# Side-chain swaps in a minibinder against a Haloarcula TFIIB-like domain

An aromatic phenylalanine, set beside a proline in a loop, marked one side of the target site, and a helix bearing a glutamate and a methionine lay nearby. The target was a transcription factor TFIIB cyclin-like domain-containing protein from Haloarcula, possibly a single domain of it, and the binder was a 77-residue minibinder. All structures and binding outcomes here were predicted by computation, and none was measured.

Target sequence: MELELPIPVSLPVDWVARICSDLPFDIAPDIRQRALELAEQATESAEINGRPDGIAAGALYLAGRESDTRLTQAMISETVDLHTKTIRLWFQHIEKHMAE

Starting binder: MSVEEAIKILLNPPPDDQVMARVAIRVARLYQEGKIKTLEELREAIRRAVKEIAEEQGLPDPEKIFEDIMKYLGLSN

Backbone model:
Amino acid sequence: MELELPIPVSLPVDWVARICSDLPFDIAPDIRQRALELAEQATESAEINGRPDGIAAGALYLAGRESDTRLTQAMISETVDLHTKTIRLWFQHIEKHMAE
Amino acid sequence: MSVEEAIKILLNPPPDDQVMARVAIRVARLYQEGKIKTLEELREAIRRAVKEIAEEQGLPDPEKIFEDIMKYLGLSN
Repeated sequence: MELELPIPVSLPVDWVARICSDLPFDIAPDIRQRALELAEQATESAEINGRPDGIAAGALYLAGRESDTRLTQAMISETVDLHTKTIRLWFQHIEKHMAE
Repeated sequence: MSVEEAIKILLNPPPDDQVMARVAIRVARLYQEGKIKTLEELREAIRRAVKEIAEEQGLPDPEKIFEDIMKYLGLSN
């Protein structure tokens, strides 16, 4: 039996797994693995500090964008109840620090 | 056309159509829960999702949005 309540202490990688599970279609394993890598790197970065669900949503969007998936910001927004502006800010923030 | 085939098309919306993307997620979830078994049930699920999203976002003319989705799916009658 799975609880419906959010987990109050979660890492961004846990949220990546949760978002992938909550989507009503399958995410390719390499895209999921890439999103986990980005979320883990963001967690280790001193420059990326914020809500784990926002970090995970940004990481997932970036991973999907790299590999021609149809996982849009609107779909992620609908899944995790975050605004598309928030998802955009997080993926841009992650992308900037990965380039550095 | 089957319900499953229609949902696969819905999960591939035009890239800038945020409303259809959100409808797709809500409807696909209902399908996974076993709540949509016929094309009539699919039509009603889409209509409800459009109405909900239009109310949430202050969008005009939800019936037009619904009809556009029906045309995209090839389910206009």

The binder initially met the target through the end of its first helix, the following loop and its second helix. Each round applied one or more swaps to the working design, meaning the best one so far.

## 1. N12Q + Q18F

N12Q + Q18F registered as a predicted regression from the starting design. In the binder's loop, Asn12 had hydrogen-bonded to and rested against target Arg70, while Gln18 in the second helix lay against target Ala74. The variant had no reliable pose. A longer amide could have misplaced the hydrogen bond, or the phenyl ring could have crowded Ala74, but the effects were not separable.

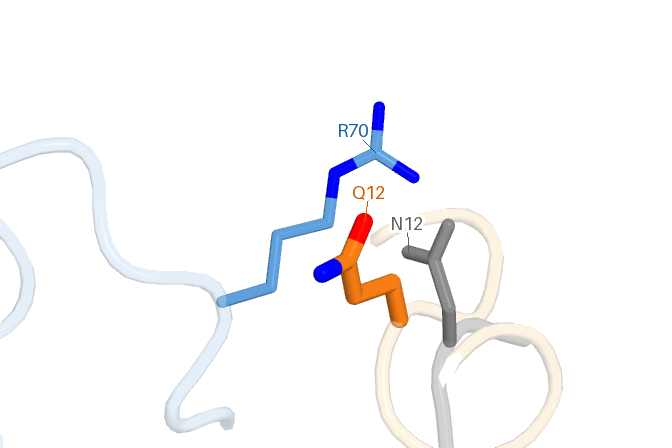
N12Q near target Arg70, with the old side chain in gray, the new one in orange and the target in blue. These views use one predicted model apiece and draw its polar contacts as dashes; a bond that most other predictions lack is treated as absent in the text.

## 2. L11P + R22H

Against the working design, L11P + R22H was predicted to leave a much poorer binder. Binder Leu11, at the end of the first helix, had contacted target Phe25. Binder Arg22, in the second helix, had hydrogen-bonded to target Ser77 and formed a salt bridge with Glu78. No dependable complex emerged. Proline can distort a helix, and histidine is shorter than arginine and mostly uncharged, so either swap could have been responsible.

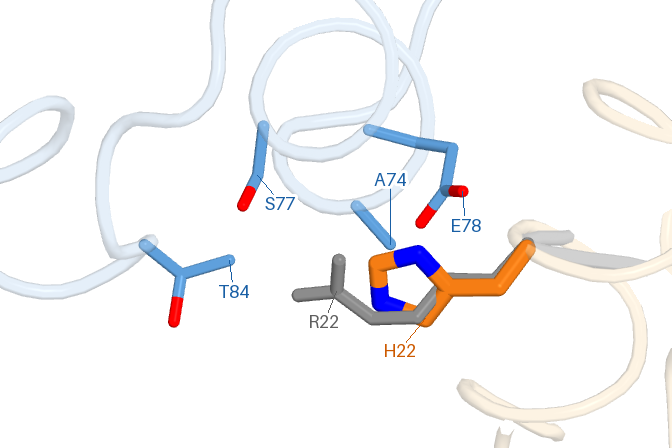
R22H laid onto the earlier pose, with target Ala74, Ser77, Glu78 and Thr84.

## 3. L11D

If L11D were made, binding would probably be severely compromised. This lone swap replaced the binder's hydrophobic contact to target Phe25 with a short, charged side chain, and the model could no longer place the binder with confidence. A carboxylate is costly to strip of water and gains little from an aromatic face, which suggested that the position needed a nonpolar residue.

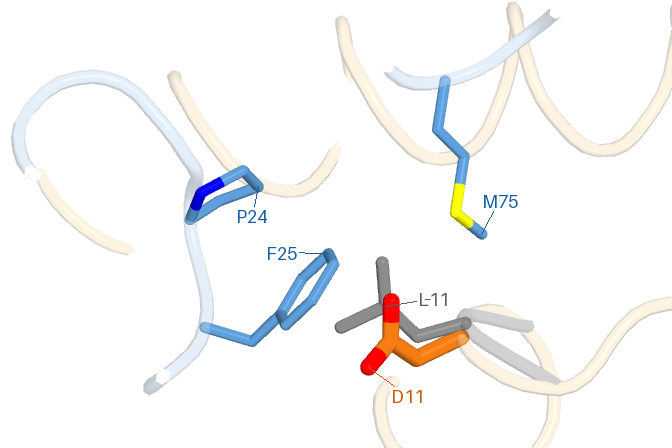
L11D laid onto the earlier pose, with target Pro24, Phe25 and Met75.

## 4. L11A + R26I

With L11A + R26I in place, predicted binding fell sharply, and the pose became uncertain. Alanine at binder position 11 offered little reach toward target Phe25. Isoleucine in the second helix could not reproduce the salt bridge between binder Arg26 and target Glu78. Either loss might have accounted for the result.

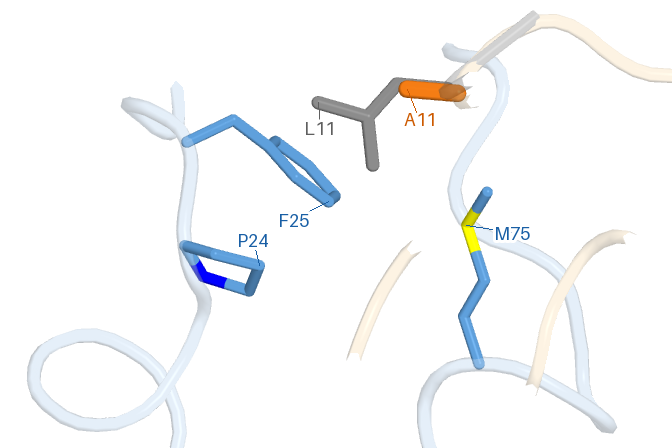
L11A laid onto the earlier pose, with target Pro24, Phe25 and Met75.

## 5. R22A + I25V

Checked in silico, R22A + I25V looked like a major downgrade. Alanine lacked the group through which binder Arg22 had engaged target Ser77 and Glu78. Valine shortened binder Ile25, which had nestled against target Pro24, Met75 and Glu78 from the second helix. No trustworthy pose remained to distinguish lost polar bonds from looser packing.

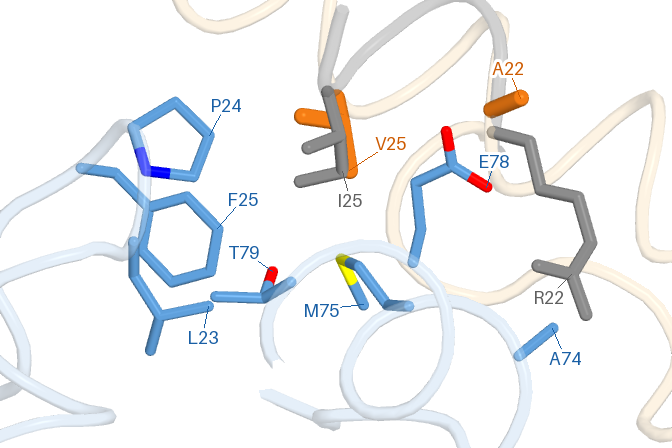
R22A and I25V, with target Leu23, Pro24, Phe25, Ala74, Met75, Glu78 and Thr79.

## 6. R22E

R22E amounted to a large predicted regression from the working design. It reversed the charge of the binder residue that had bonded to target Ser77 and Glu78, and no convincing complex was found. Repulsion from Glu78 was a likely contributor. Because the swap came alone, it supported a need for arginine here more directly than the paired swaps had.

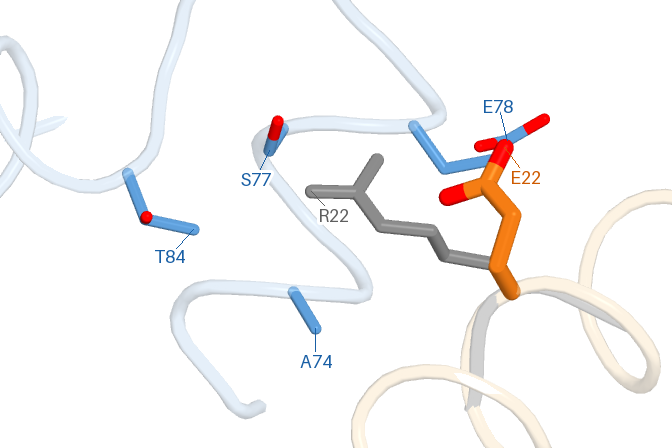
R22E laid onto the earlier pose, with target Ala74, Ser77, Glu78 and Thr84.

## 7. L11Q + N12S + A21L

Relative to the working design, L11Q + N12S + A21L was predicted to yield a far weaker binder. Glutamine made the binder's contact with target Phe25 polar, and serine shortened the residue that had reached target Arg70. Leucine added bulk in the second helix, where binder Ala21 had only grazed target Thr72, Ala74 and Met75. Crowding there was plausible, but the pose was unreliable and no single cause could be assigned.

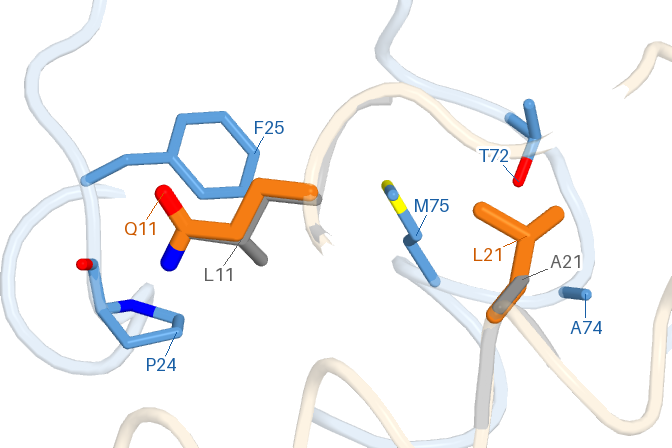
L11Q and A21L laid onto the earlier pose, with target Pro24, Phe25, Thr72, Ala74 and Met75.

## 8. R29S

Were R29S made, binding would be expected to suffer greatly. Binder Arg29, in the second helix, had lain against target Pro24 without a steady salt bridge, and with serine the binder had no settled placement. Arginine's long aliphatic stem may have covered the proline ring in a way serine could not, although the lost positive charge may also have mattered near this acidic target.

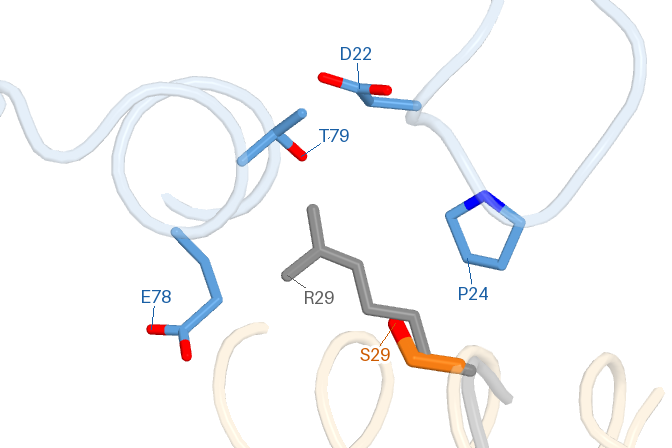
R29S laid onto the earlier pose, with target Asp22, Pro24, Glu78 and Thr79.

## 9. L11I + A21G

With L11I + A21G in place, predicted binding rose sharply. Binder Ile11 kept the contact with target Phe25, and Gly21 still only brushed target Thr72, Ala74 and Met75. Elsewhere, binder Ile25 gained a contact with Phe25, while hydrogen bonds were lost from binder Asn12 to target Arg70 and from binder Gln32 to the backbone of target Pro24.

The branched isoleucine, the missing methyl group at position 21, or both may have let the hydrophobic surfaces settle together, outweighing the lost bonds. Both swaps were carried forward into a new working design.

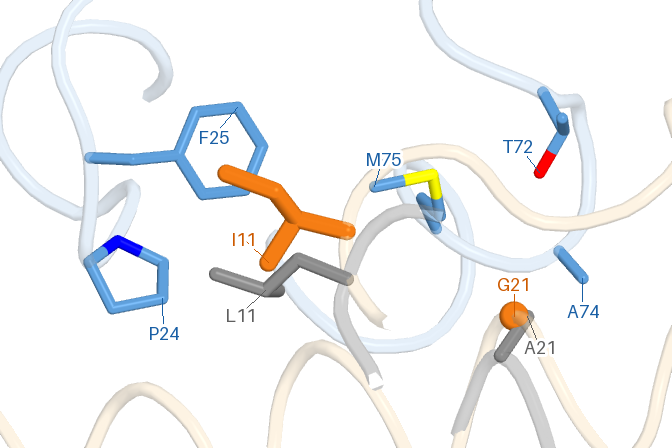
L11I and A21G, with target Pro24, Phe25, Thr72, Ala74 and Met75.

## 10. I11L + D17V

Evaluated computationally, I11L + D17V appeared to be a steep downgrade. The binder adopted a different pose, in which the restored Leu11 met target Pro52 instead of Phe25. Position 17, in the binder's loop, made no lasting target contact as either aspartate or valine. Leucine had reached Phe25 in the starting design, so its return did not explain the shift on its own, and an indirect effect of Val17 remained possible.

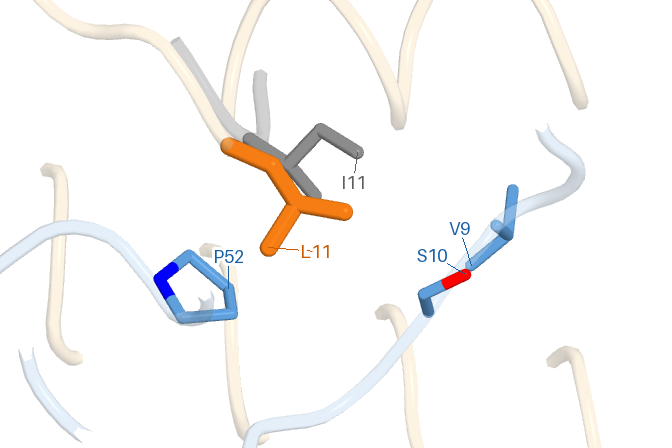
I11L with the old binder laid onto the new pose, showing target Val9, Ser10 and Pro52.

## 11. P15E

P15E produced essentially no predicted change from the working design. Pro15 in the binder's loop had rested on target Arg70, whereas glutamate hydrogen-bonded to target Tyr61 and lay against Tyr61 and Thr72. The new bond may merely have offset the loss of proline's packing and rigidity. The swap was not retained in this round.

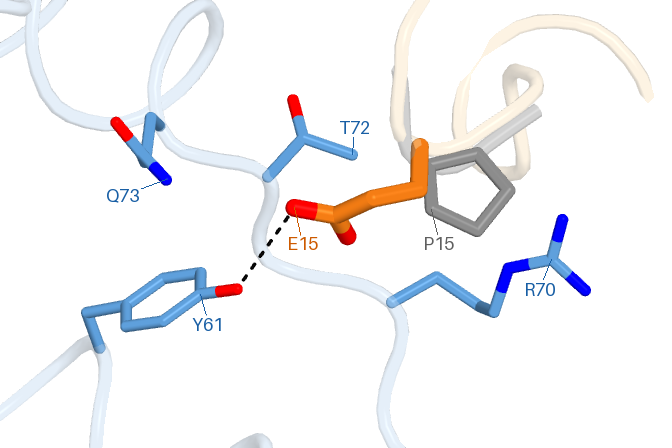
P15E, with target Tyr61, Arg70, Thr72 and Gln73.

## 12. G21E + R26N

Compared with the working design, G21E + R26N was predicted to leave a much poorer binder. Glutamate introduced bulk and charge where binder Gly21 had skimmed target Thr72, Ala74 and Met75. Asparagine removed the charge with which binder Arg26 had paired with target Glu78. Both were plausible liabilities, and the modelled pose was too doubtful to tell them apart.

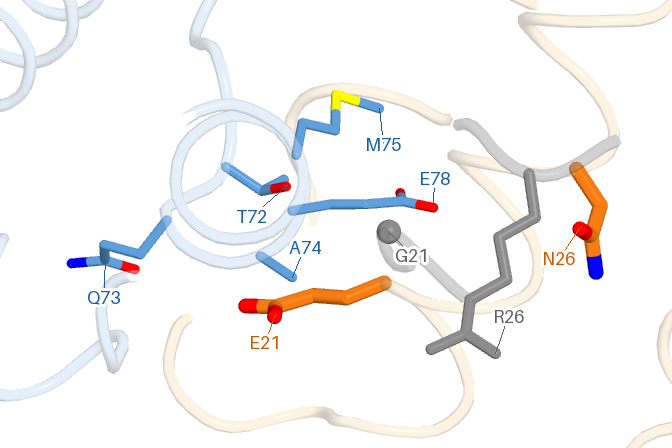
G21E and R26N, with target Thr72, Gln73, Ala74, Met75 and Glu78.

## 13. N12Q + Q18D + L30A

If N12Q + Q18D + L30A were made, binding would probably be improved. Binder position 12 only glanced off target Thr69, before and after. Binder Asp18 kept the contact with target Ala74 but gave up the packing and hydrogen bond that Gln18 had by then formed with target Thr84. Position 30, in the binder's second helix, had no persistent target contact in either form.

These contacts did not explain the gain, and all three swaps joined the working design. The acceptance of Gln12 hinted that Phe18 had been the greater problem in round 1, although the surrounding sequence differed.

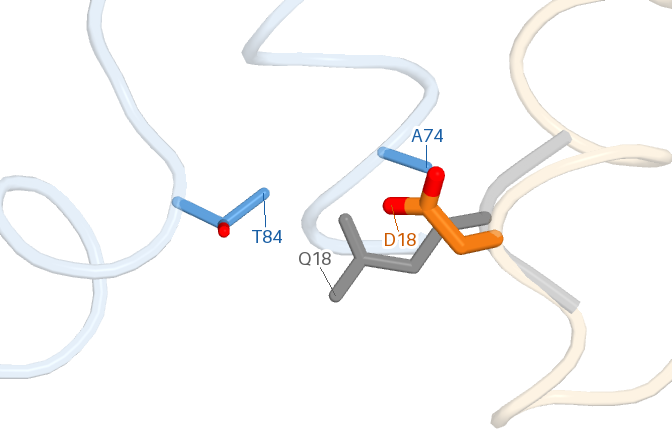
Q18D, with target Ala74 and Thr84.

## 14. P15E

With P15E applied to the updated working design, predicted binding rose. Binder Pro15 now made only faint contact with target Arg70 and Thr72. Glutamate again hydrogen-bonded to target Tyr61, and this time it also formed a salt bridge with Arg70. Proline apparently had less to lose and glutamate more to gain than in round 11, showing how a swap's value could depend on the rest of the binder. Glu15 was carried forward.

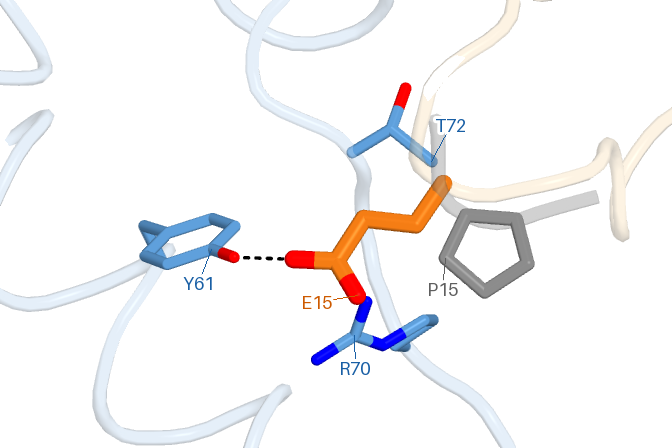
P15E, with target Tyr61, Arg70 and Thr72.

## 15. E15K + A24P + R26H

Checked in silico, E15K + A24P + R26H looked like a severe downgrade, with no credible pose. Lysine put a positive charge where binder Glu15 had engaged target Tyr61 and Arg70. Proline replaced binder Ala24, a marginal neighbor of target Met75, and risked kinking the second helix. Histidine was unlikely to sustain binder Arg26's salt bridge to target Glu78. Any of these could have contributed.

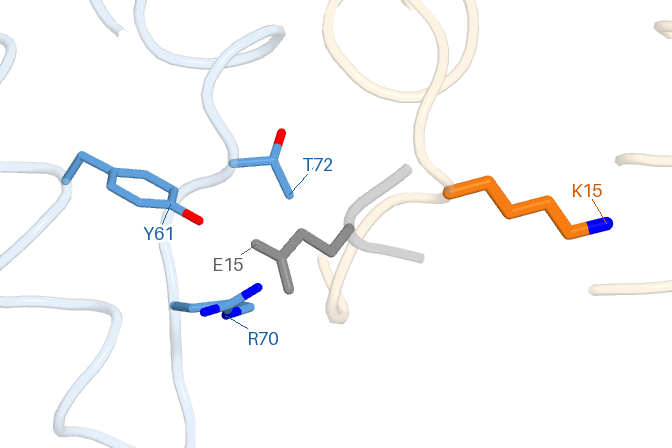
E15K laid onto the earlier pose, with target Tyr61, Arg70 and Thr72.

## 16. I11F + R22N + A28L

I11F + R22N + A28L came out as a large predicted regression from the working design. Phenylalanine enlarged the binder residue facing target Phe25, and leucine enlarged Ala28, which had sat against target Pro24 from the binder's second helix. Asparagine lacked the reach and charge that binder Arg22 had offered target Ser77 and Glu78. Without a reliable pose, overpacking could not be separated from the lost salt bridge.

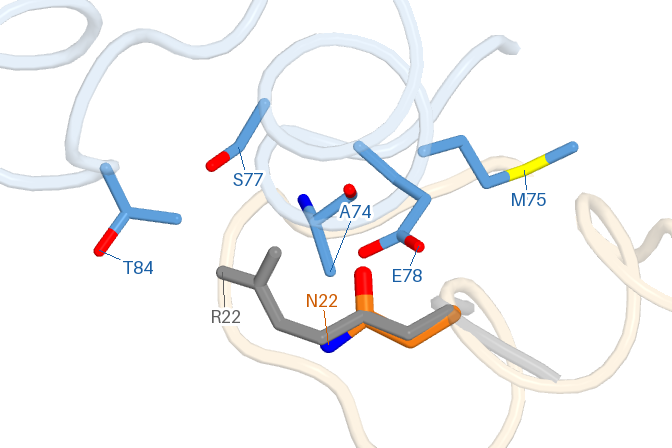
R22N laid onto the earlier pose, with target Ala74, Met75, Ser77, Glu78 and Thr84.

## The resulting design

The best design was that of round 14, carrying L11I + N12Q + P15E + Q18D + A21G + L30A. It was predicted to bind far better than the start, and its interface was modelled with confidence.

Final binder: MSVEEAIKILIQPPEDDDVMGRVAIRVARAYQEGKIKTLEELREAIRRAVKEIAEEQGLPDPEKIFEDIMKYLGLSN

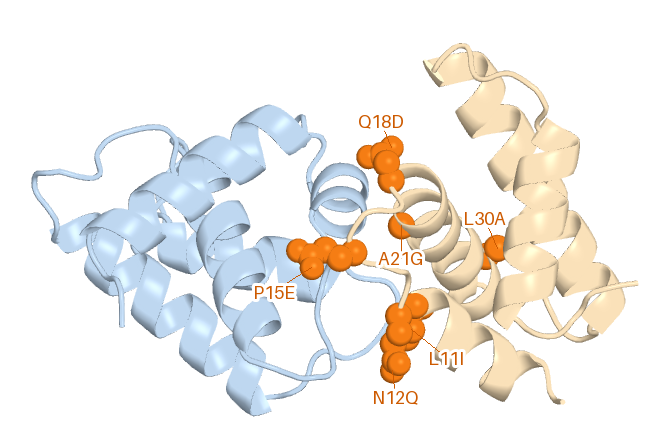
The whole final complex, with the target in pale blue, the binder in pale orange and side chains that differ from the start as orange spheres.

## What the target favored

The predictions favored nonpolar packing around target Pro24, Phe25 and Met75. Binder Ile11 met Phe25, Ile25 spanned that patch, and Pro13 rested on target Thr72 and Met75. Binder Ala28, Gln32 and the long side chain of Arg29 covered Pro24. Close to target Ala74, the favored design had compact binder residues, Asp18 and Gly21, though neither was tested alone.

Complementary charges flanked this core. The predictions favored binder Arg22 and Arg26 against target Glu78, with Arg22 also bonding to Ser77, and binder Glu15 where it could reach both target Tyr61 and Arg70.

The clearest things to avoid, each predicted from a single swap, were an acidic residue at binder position 11 or 22 and shortening Arg29 to serine. Helical prolines, added bulk at positions 18, 21 or 28, and replacement of Arg26 appeared only in combinations predicted to bind worse, so the case against each was weaker.